Q: What does the starting design look like against its target, a DUF1330 domain-containing protein?

Starting binder: GKESKKEKKARARKQMDKITKILYKHYKEKVKEAGDPDGEDEAYKKLMKKYEAVFKEYQKIMKAIEDGGDDDEEALAALLAAAQ

Target: MAGYIIADIKVTDPERFEEYRRLGTLATEKFGGRYLARGGAVESLEGDWLPSRLVIIGFDSFERAKAWGASMEYALARQARVDAAEFRMIVTEGPDF

The predicted pose of the binder on its target:
């Protein structure tokens, strides 16, 4: 069973957000994460939910995804995005990818 | 008072967030001083080594709270002072 990060992101400072993306990539790579969606097109098929930017990251397990989110590497990335983006982010379990 | 584990963990996390902010600022200063990719990589490696040491101590405090201990305000303050 894999672990999946799903992040609904509203970018408010694109230049500072690019630093977050760089540091976040380093954290994701260290924990063996794979970007399955990273800011591609989003269309609402039903309901009133329409993220401006959506990120999906797959990890080898739910616990690995949680370890990524609790890591010092991601904490550094999170610092870079303070006041640069609004995050709603969850982790879920699912079939292997 | 009779502070819950959740409240103790939240206080420890807030202190660690302050430490992370300080270390991030120092890192950004070193990146500016370096001015090239090798120097930036060196600054990142030095930051992560120091951050790892502090983060390990933070994890011990979080574990102690989970096991019914205190958050040890003196240890948290020492971590913050060491980061500056």
């Amino acid at each position: 069973m894999a672990g999946y990060i799903i992040a609904d992101i509203k970018v408010t400072d694109p230049e500072r957000f690019e630093e977050y993306r760089r540091l976040g990539t380093l954290a994701t790579e260290k924990f063996g994460g794979r970007y399955l969606a990273r800011g591609g097109a989003v269309e609402s098929l039903e309901g009133d939910w329409l993220p401006s930017r959506l990120v999906i990251i797959g990890f080898d397990s739910f616990e690995r995804a949680k370890a990524w989110g609790a890591s010092m590497e991601y904490a550094l990335a999170r610092q870079a995005r303070v006041d640069a983006a609004e995050f709603r982010m969850i982790v879920t379990e699912g079939p292997d990818f | 008072g009779k502070e819950s584990k959740k409240e103790k963990k939240a206080r420890a996390r807030k202190q660690m967030d302050k430490i992370t902010k300080i270390l991030y600022k120092h890192y950004k200063e070193k990146v500016k001083e370096a001015g090239d990719p090798d120097g930036e990589d060196e600054a990142y490696k030095k930051l992560m080594k120091k951050y790892e040491a502090v983060f390990k101590e933070y994890q011990k405090i979080m574990k102690a709270i989970e096991d019914g201990g205190d958050d040890d305000e003196e240890a948290l303050a020492a971590l913050l002072a060491a980061a500056q």

A: The structures are computed, and every verdict on binding is a prediction from a modeled interface score, not a measurement. This 84-residue minibinder lays two helices across a mostly helical patch. From its first helix, Y24 hydrogen-bonds to target E19 and rests against target E19, L76, Q79 and A80. Binder K21 meets target Q79, Y27 hydrogen-bonds to target R22, and K28 forms a salt bridge with target E19. From the second helix, Y44 covers target L23, L26 and L76, and L47 also touches L76. Binder M48, Y51, E52 and F55 gather around target M72.

Q: How does the candidate with Y24H and E52L fare?

A: It is far inferior by the score. Histidine offers a shorter, more polar ring where tyrosine reaches target E19, and leucine removes a charge beside target M72. The binder can no longer be placed reliably, so there are no new contacts to read, and this pair alone cannot assign the blame.

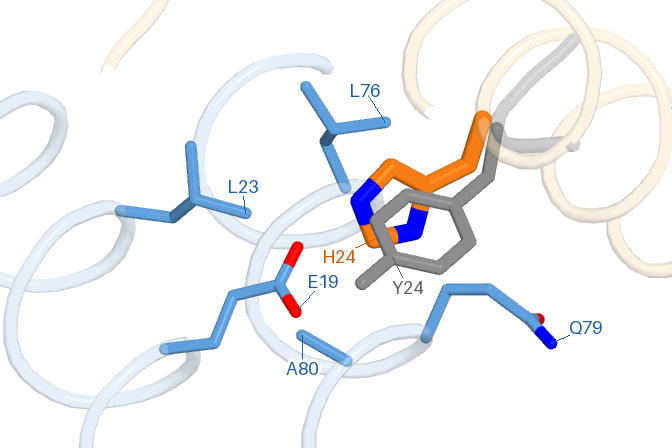
Y24H is overlaid on the earlier pose, with the old side chain gray, the new one orange and target E19, L23, L76, Q79 and A80 blue. Here and below, any dashes link polar atoms that lie close in one sampled model; the description keeps to bonds found in a majority of the models.

Q: What about Y24S alone?

A: That replacement is predicted to be very harmful, and no trustworthy pose emerges. Serine keeps a hydroxyl, but it is probably too short to reach target E19 or fill the space against target L76, Q79 and A80.

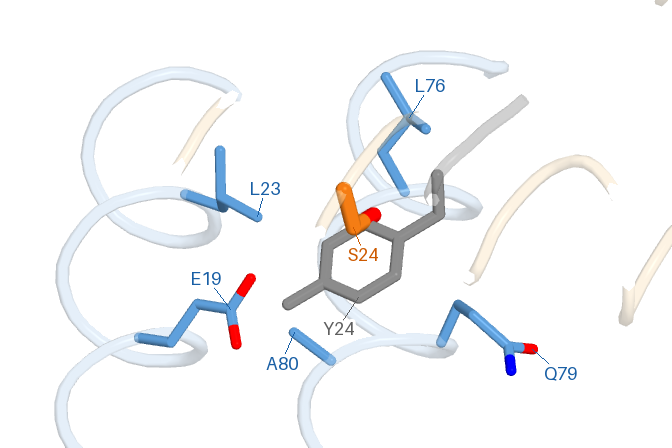
Y24S is shown with target E19, L23, L76, Q79 and A80.

Q: And Y44D, on the second helix?

A: It is much inferior by the score, with no dependable placement. The tyrosine ring covers three target leucines, L23, L26 and L76. Aspartate likely both uncovers them and brings a charge that is costly to bury against an oily surface.

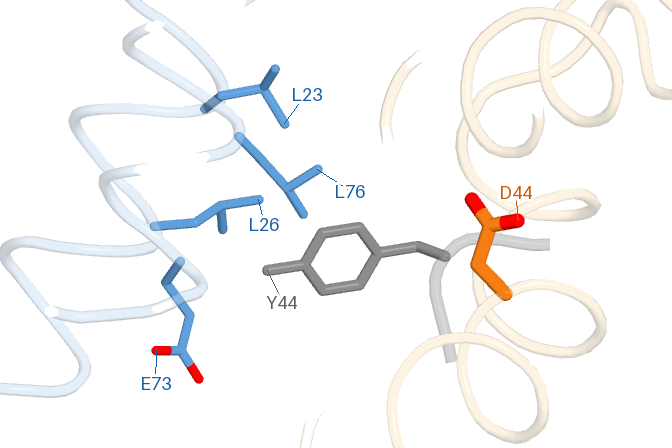
Y44D appears beside target L23, L26, E73 and L76.

Q: What does Q15A do?

A: It is predicted to be harmless, scoring about the same. Neither glutamine nor alanine holds a contact with the target from this first-helix position, and alanine generally suits a helix. The starting design remains the current lead.

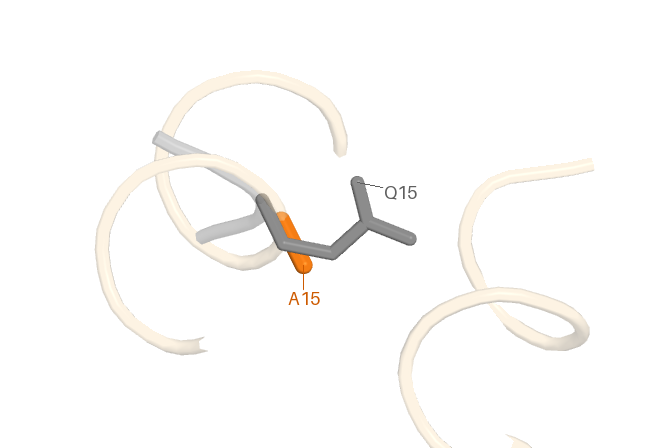
Q15A is shown with no target residue near enough to draw.

Q: How do Y27L and E52I do together?

A: They are predicted to be strongly harmful, and the pose becomes uncertain. Leucine cannot make the tyrosine's hydrogen bond to target R22, while isoleucine puts a stiffer, branched side chain where glutamate meets target M72. Either could contribute.

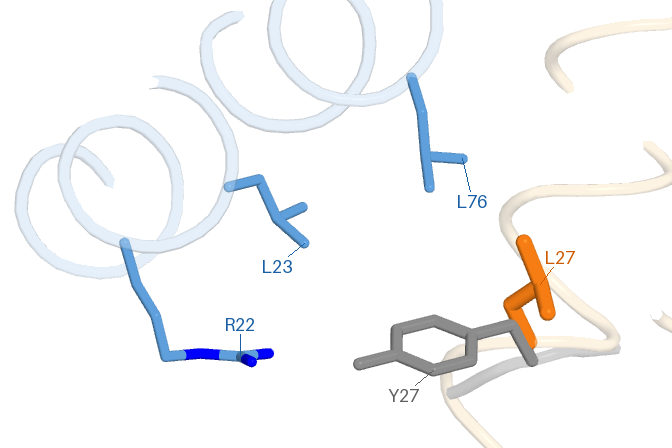
Y27L is laid onto the earlier pose, near target R22, L23 and L76.

Q: What happens with Y24R, Y27M and E52H?

A: This candidate is far inferior by the score and has no convincing pose. It replaces the tyrosines bonded to target E19 and R22, along with a neighbor of target M72. Arginine could in principle pair with E19, but nothing suggests that it compensates in this combination.

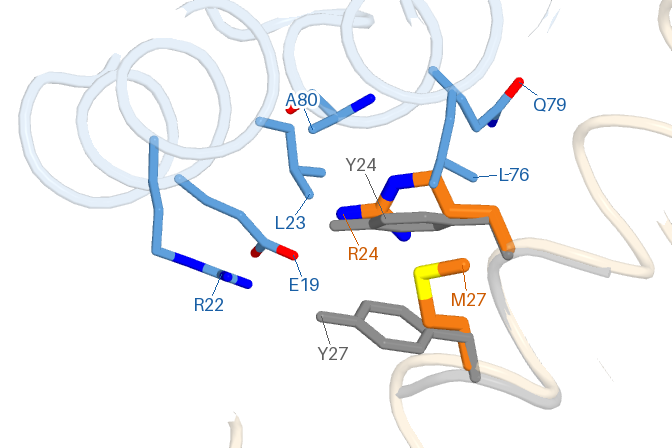
Y24R and Y27M are overlaid on the earlier pose, with target E19, R22, L23, L76, Q79 and A80.

Q: And Y24G with E52D?

A: The pair is predicted to be very harmful, again leaving the placement unresolved. Glycine removes the side chain facing target E19 and L76 and tends to loosen helices, while aspartate shortens the reach toward target M72. Given Y24S, losing the tyrosine is plausibly enough to explain it.

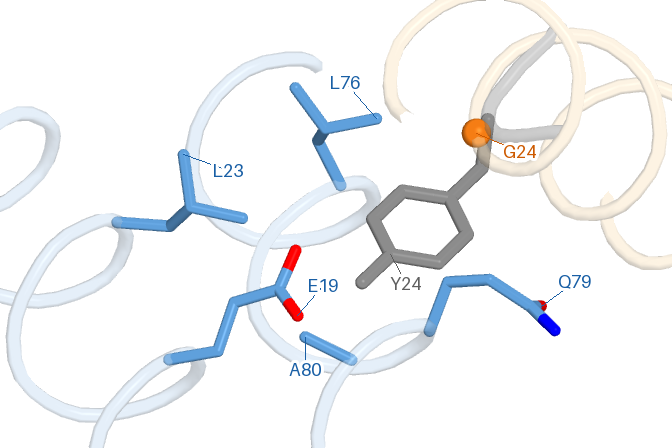
Y24G is set on the earlier pose among target E19, L23, L76, Q79 and A80.

Q: What of R11I, R13K and L23M in the binder's first helix?

A: This candidate is superior by the score and becomes the current lead, carrying all three forward. None of these positions touches the target consistently before or after, so their contacts do not explain the gain, and no single replacement can take the credit.

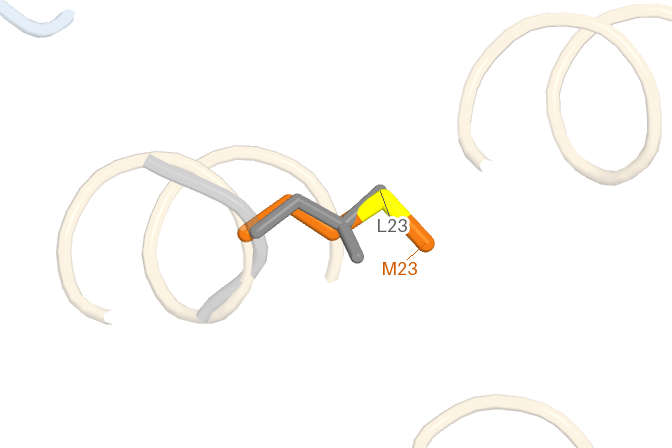
The binder's L23M is shown without target residues, as none is close enough.

Q: How does K28P affect that design?

A: It is predicted to be severely harmful, with no reliable pose. In the current lead, binder K28 has no stable target contact, so its earlier salt bridge is a poor explanation. More likely proline, which lacks a backbone amide hydrogen, disrupts the helix carrying Y24 and Y27.

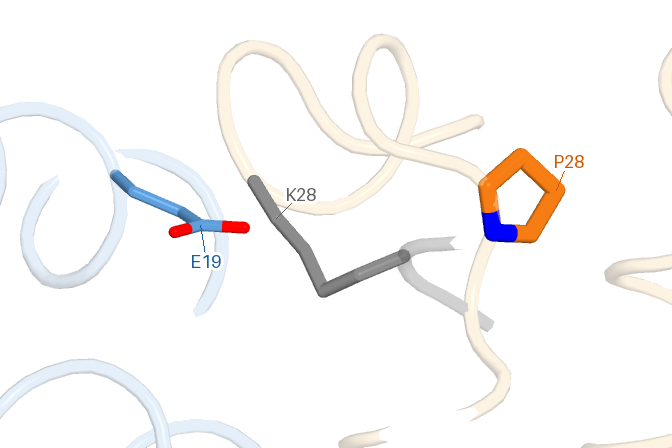
K28P is overlaid on the earlier pose with target E19.

Q: What comes of Y27G, E40Y and Y51I?

A: The result is far inferior by the score, and its placement is unclear. In the current lead, binder Y27 hydrogen-bonds to target R22, E40 forms a salt bridge with that same arginine, and Y51 leans on target M72. Removing both partners of R22 may be costly, though the change at 51 cannot be separated out.

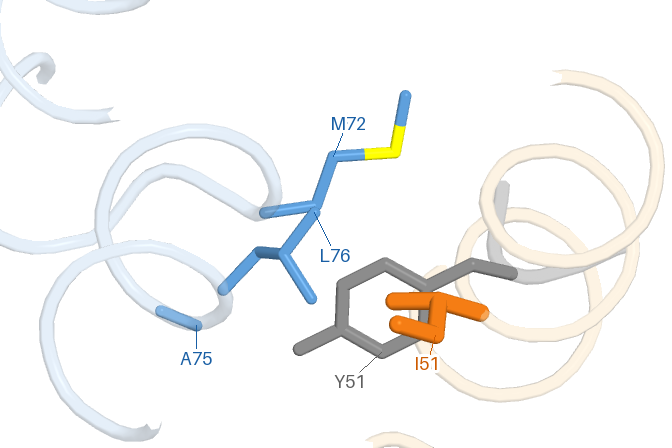
Y51I is shown with target M72, A75 and L76.

Q: And T20S?

A: It is predicted to be helpful and joins the current lead. On the first helix, threonine touches target A75 and Q79, whereas serine touches only Q79. Dropping a methyl group while keeping the hydroxyl may ease crowding, so a lost contact need not mean a poorer fit.

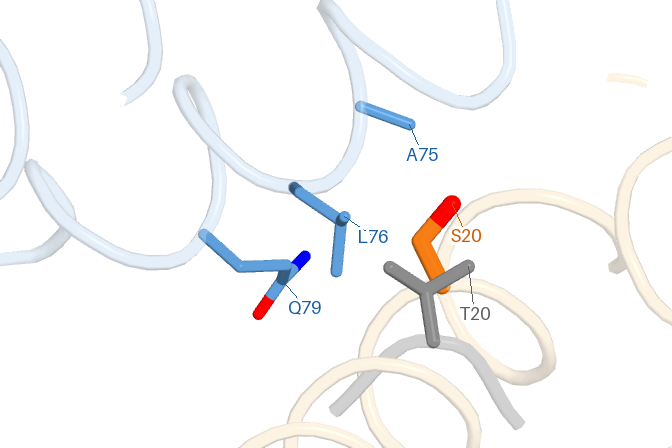
T20S appears next to target A75, L76 and Q79.

Q: How does F55I fare?

A: It is far inferior by the score. Phenylalanine spans target S71, M72 and A75 from the second helix, but isoleucine keeps only M72. Elsewhere, binder Q59 picks up target A70 and binder K21 loses target Q79. Hydrophobicity alone seems insufficient here, and the ring's breadth probably matters.

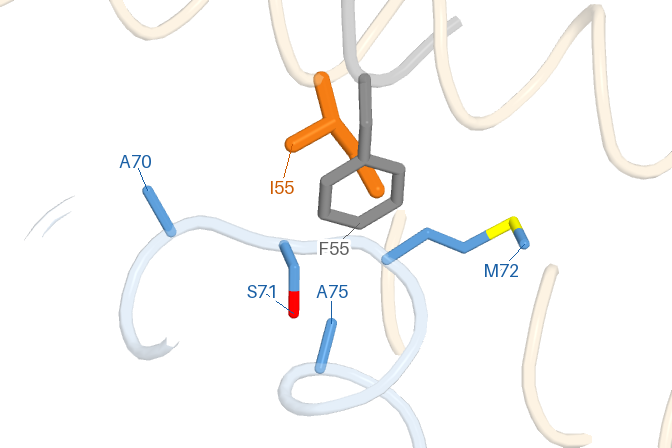
F55I is shown against target A70, S71, M72 and A75.

Q: What about M48K with F55M?

A: Together they are predicted to be harmful. Lysine keeps the contact with target M72 and adds a salt bridge to target E73, while methionine at 55 trades the ring's contacts for target A70. The binder shifts: its Y44 and L47 meet target M72, Y51 meets target S71, and Y27 loses its hydrogen bond to target R22. The new contacts apparently fail to repay those losses.

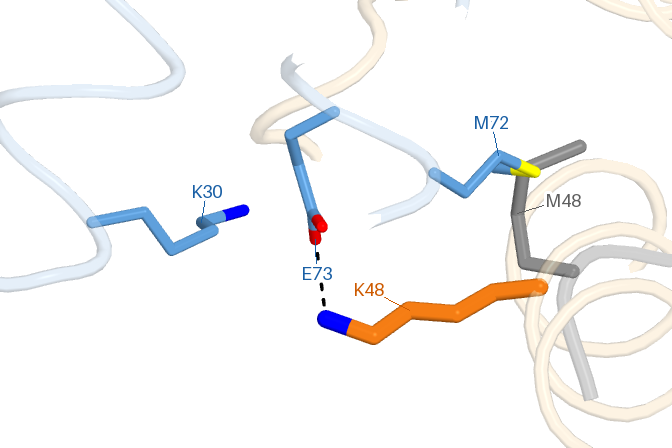
M48K is shown with the old binder laid onto the new pose, near target K30, M72 and E73.

Q: And M48L with D71G?

A: This candidate is superior by the score, so both enter the current lead. Leucine touches target M72 and E73, where methionine in the preceding lead touches only M72. Binder position 71 lies in a loop and holds no target contact either way. Leucine may fit more snugly, or glycine may relax the loop, but the effects are not separated.

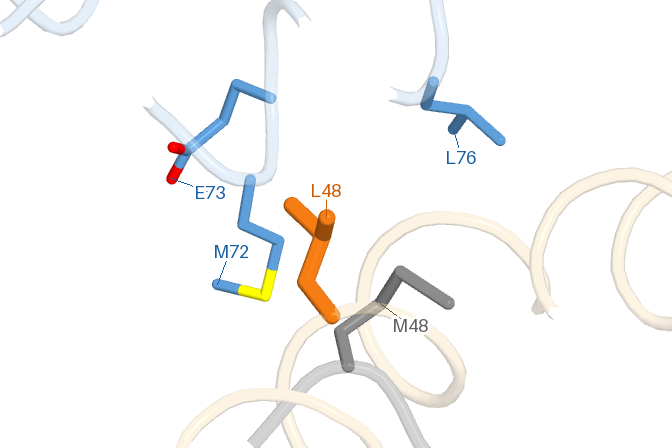
M48L appears with target M72, E73 and L76.

Q: What do M16H, H26Y and E73D do to the binder?

A: They are predicted to be harmful. Histidine at 16 grazes target A70, A75 and R78, where methionine has no lasting contact. Binder positions 26 and 73, in the first and third helices, stay out of contact. A polar ring at the rim or aspartate's weaker helix preference might be responsible, but the contacts do not settle it.

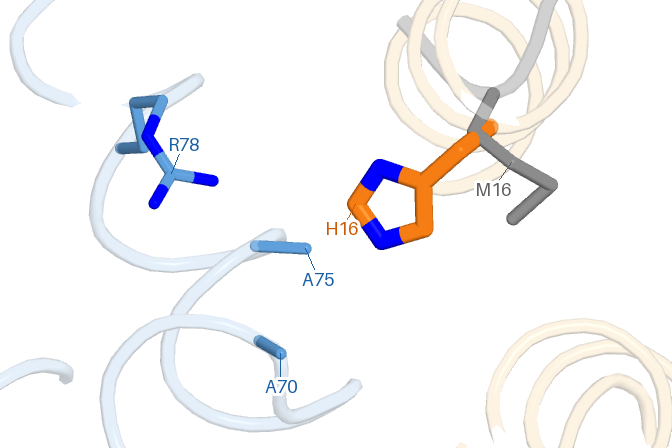
M16H is shown near target A70, A75 and R78.

Q: How about E52K, Y58F and L76I in the binder?

A: They are about level by the score, and the current lead stands. Lysine rests against target M72, which glutamate only brushes, while binder positions 58 and 76 make no regular contact before or after. Tolerating a charge reversal here hints that the earlier candidates altered at 52 suffer mainly from their lost tyrosines.

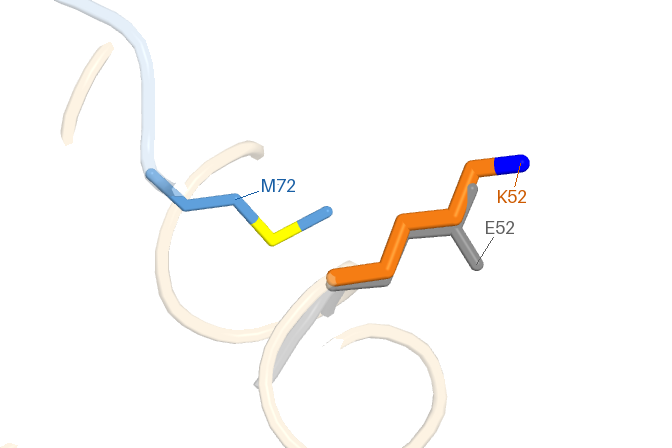
E52K is shown beside target M72.

Q: Which design is best overall?

A: It is the one carrying R11I, R13K, T20S, L23M, M48L and D71G, which is far superior to the start by the score and has a confidently predicted interface.

Its sequence is: GKESKKEKKAIAKKQMDKISKIMYKHYKEKVKEAGDPDGEDEAYKKLLKKYEAVFKEYQKIMKAIEDGGDGDEEALAALLAAAQ

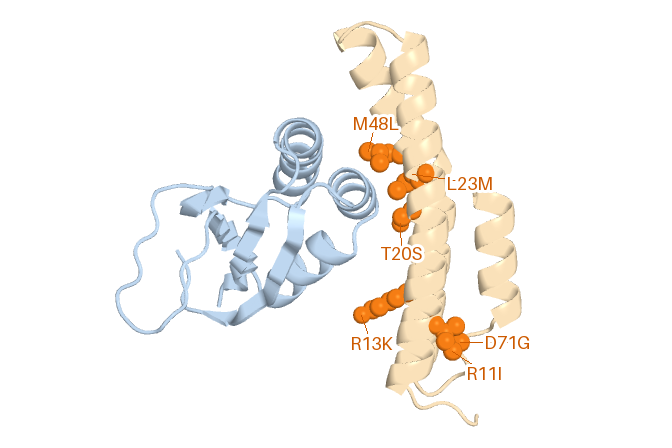
The final complex has the target in pale blue and the binder in pale orange, with side chains that differ from the start as orange spheres.

Q: What does this target want from a binder?

A: The predictions favor aromatic and aliphatic cover over target L23, L26, M72, A75 and L76, bordered by polar partners for target E19, R22 and Q79. Single replacements make the clearest case for three binder rings: Y24, which combines packing with a hydrogen bond to target E19, Y44 over the target's leucines, and F55 across target S71, M72 and A75. Binder Y27, bonded to target R22, also looks worth keeping, though it is only changed alongside other residues.

In the final model, binder M23, L47 and L48 add nonpolar packing, with M23 now reaching target A75 and L76. Binder D17, K21 and the small S20 engage target Q79, and K28 again pairs with target E19.

The predictions disfavor shrinking the key rings, putting a charge on the leucine patch and placing proline in the first helix. An added salt bridge is no assurance of better predicted binding when other contacts are lost with it.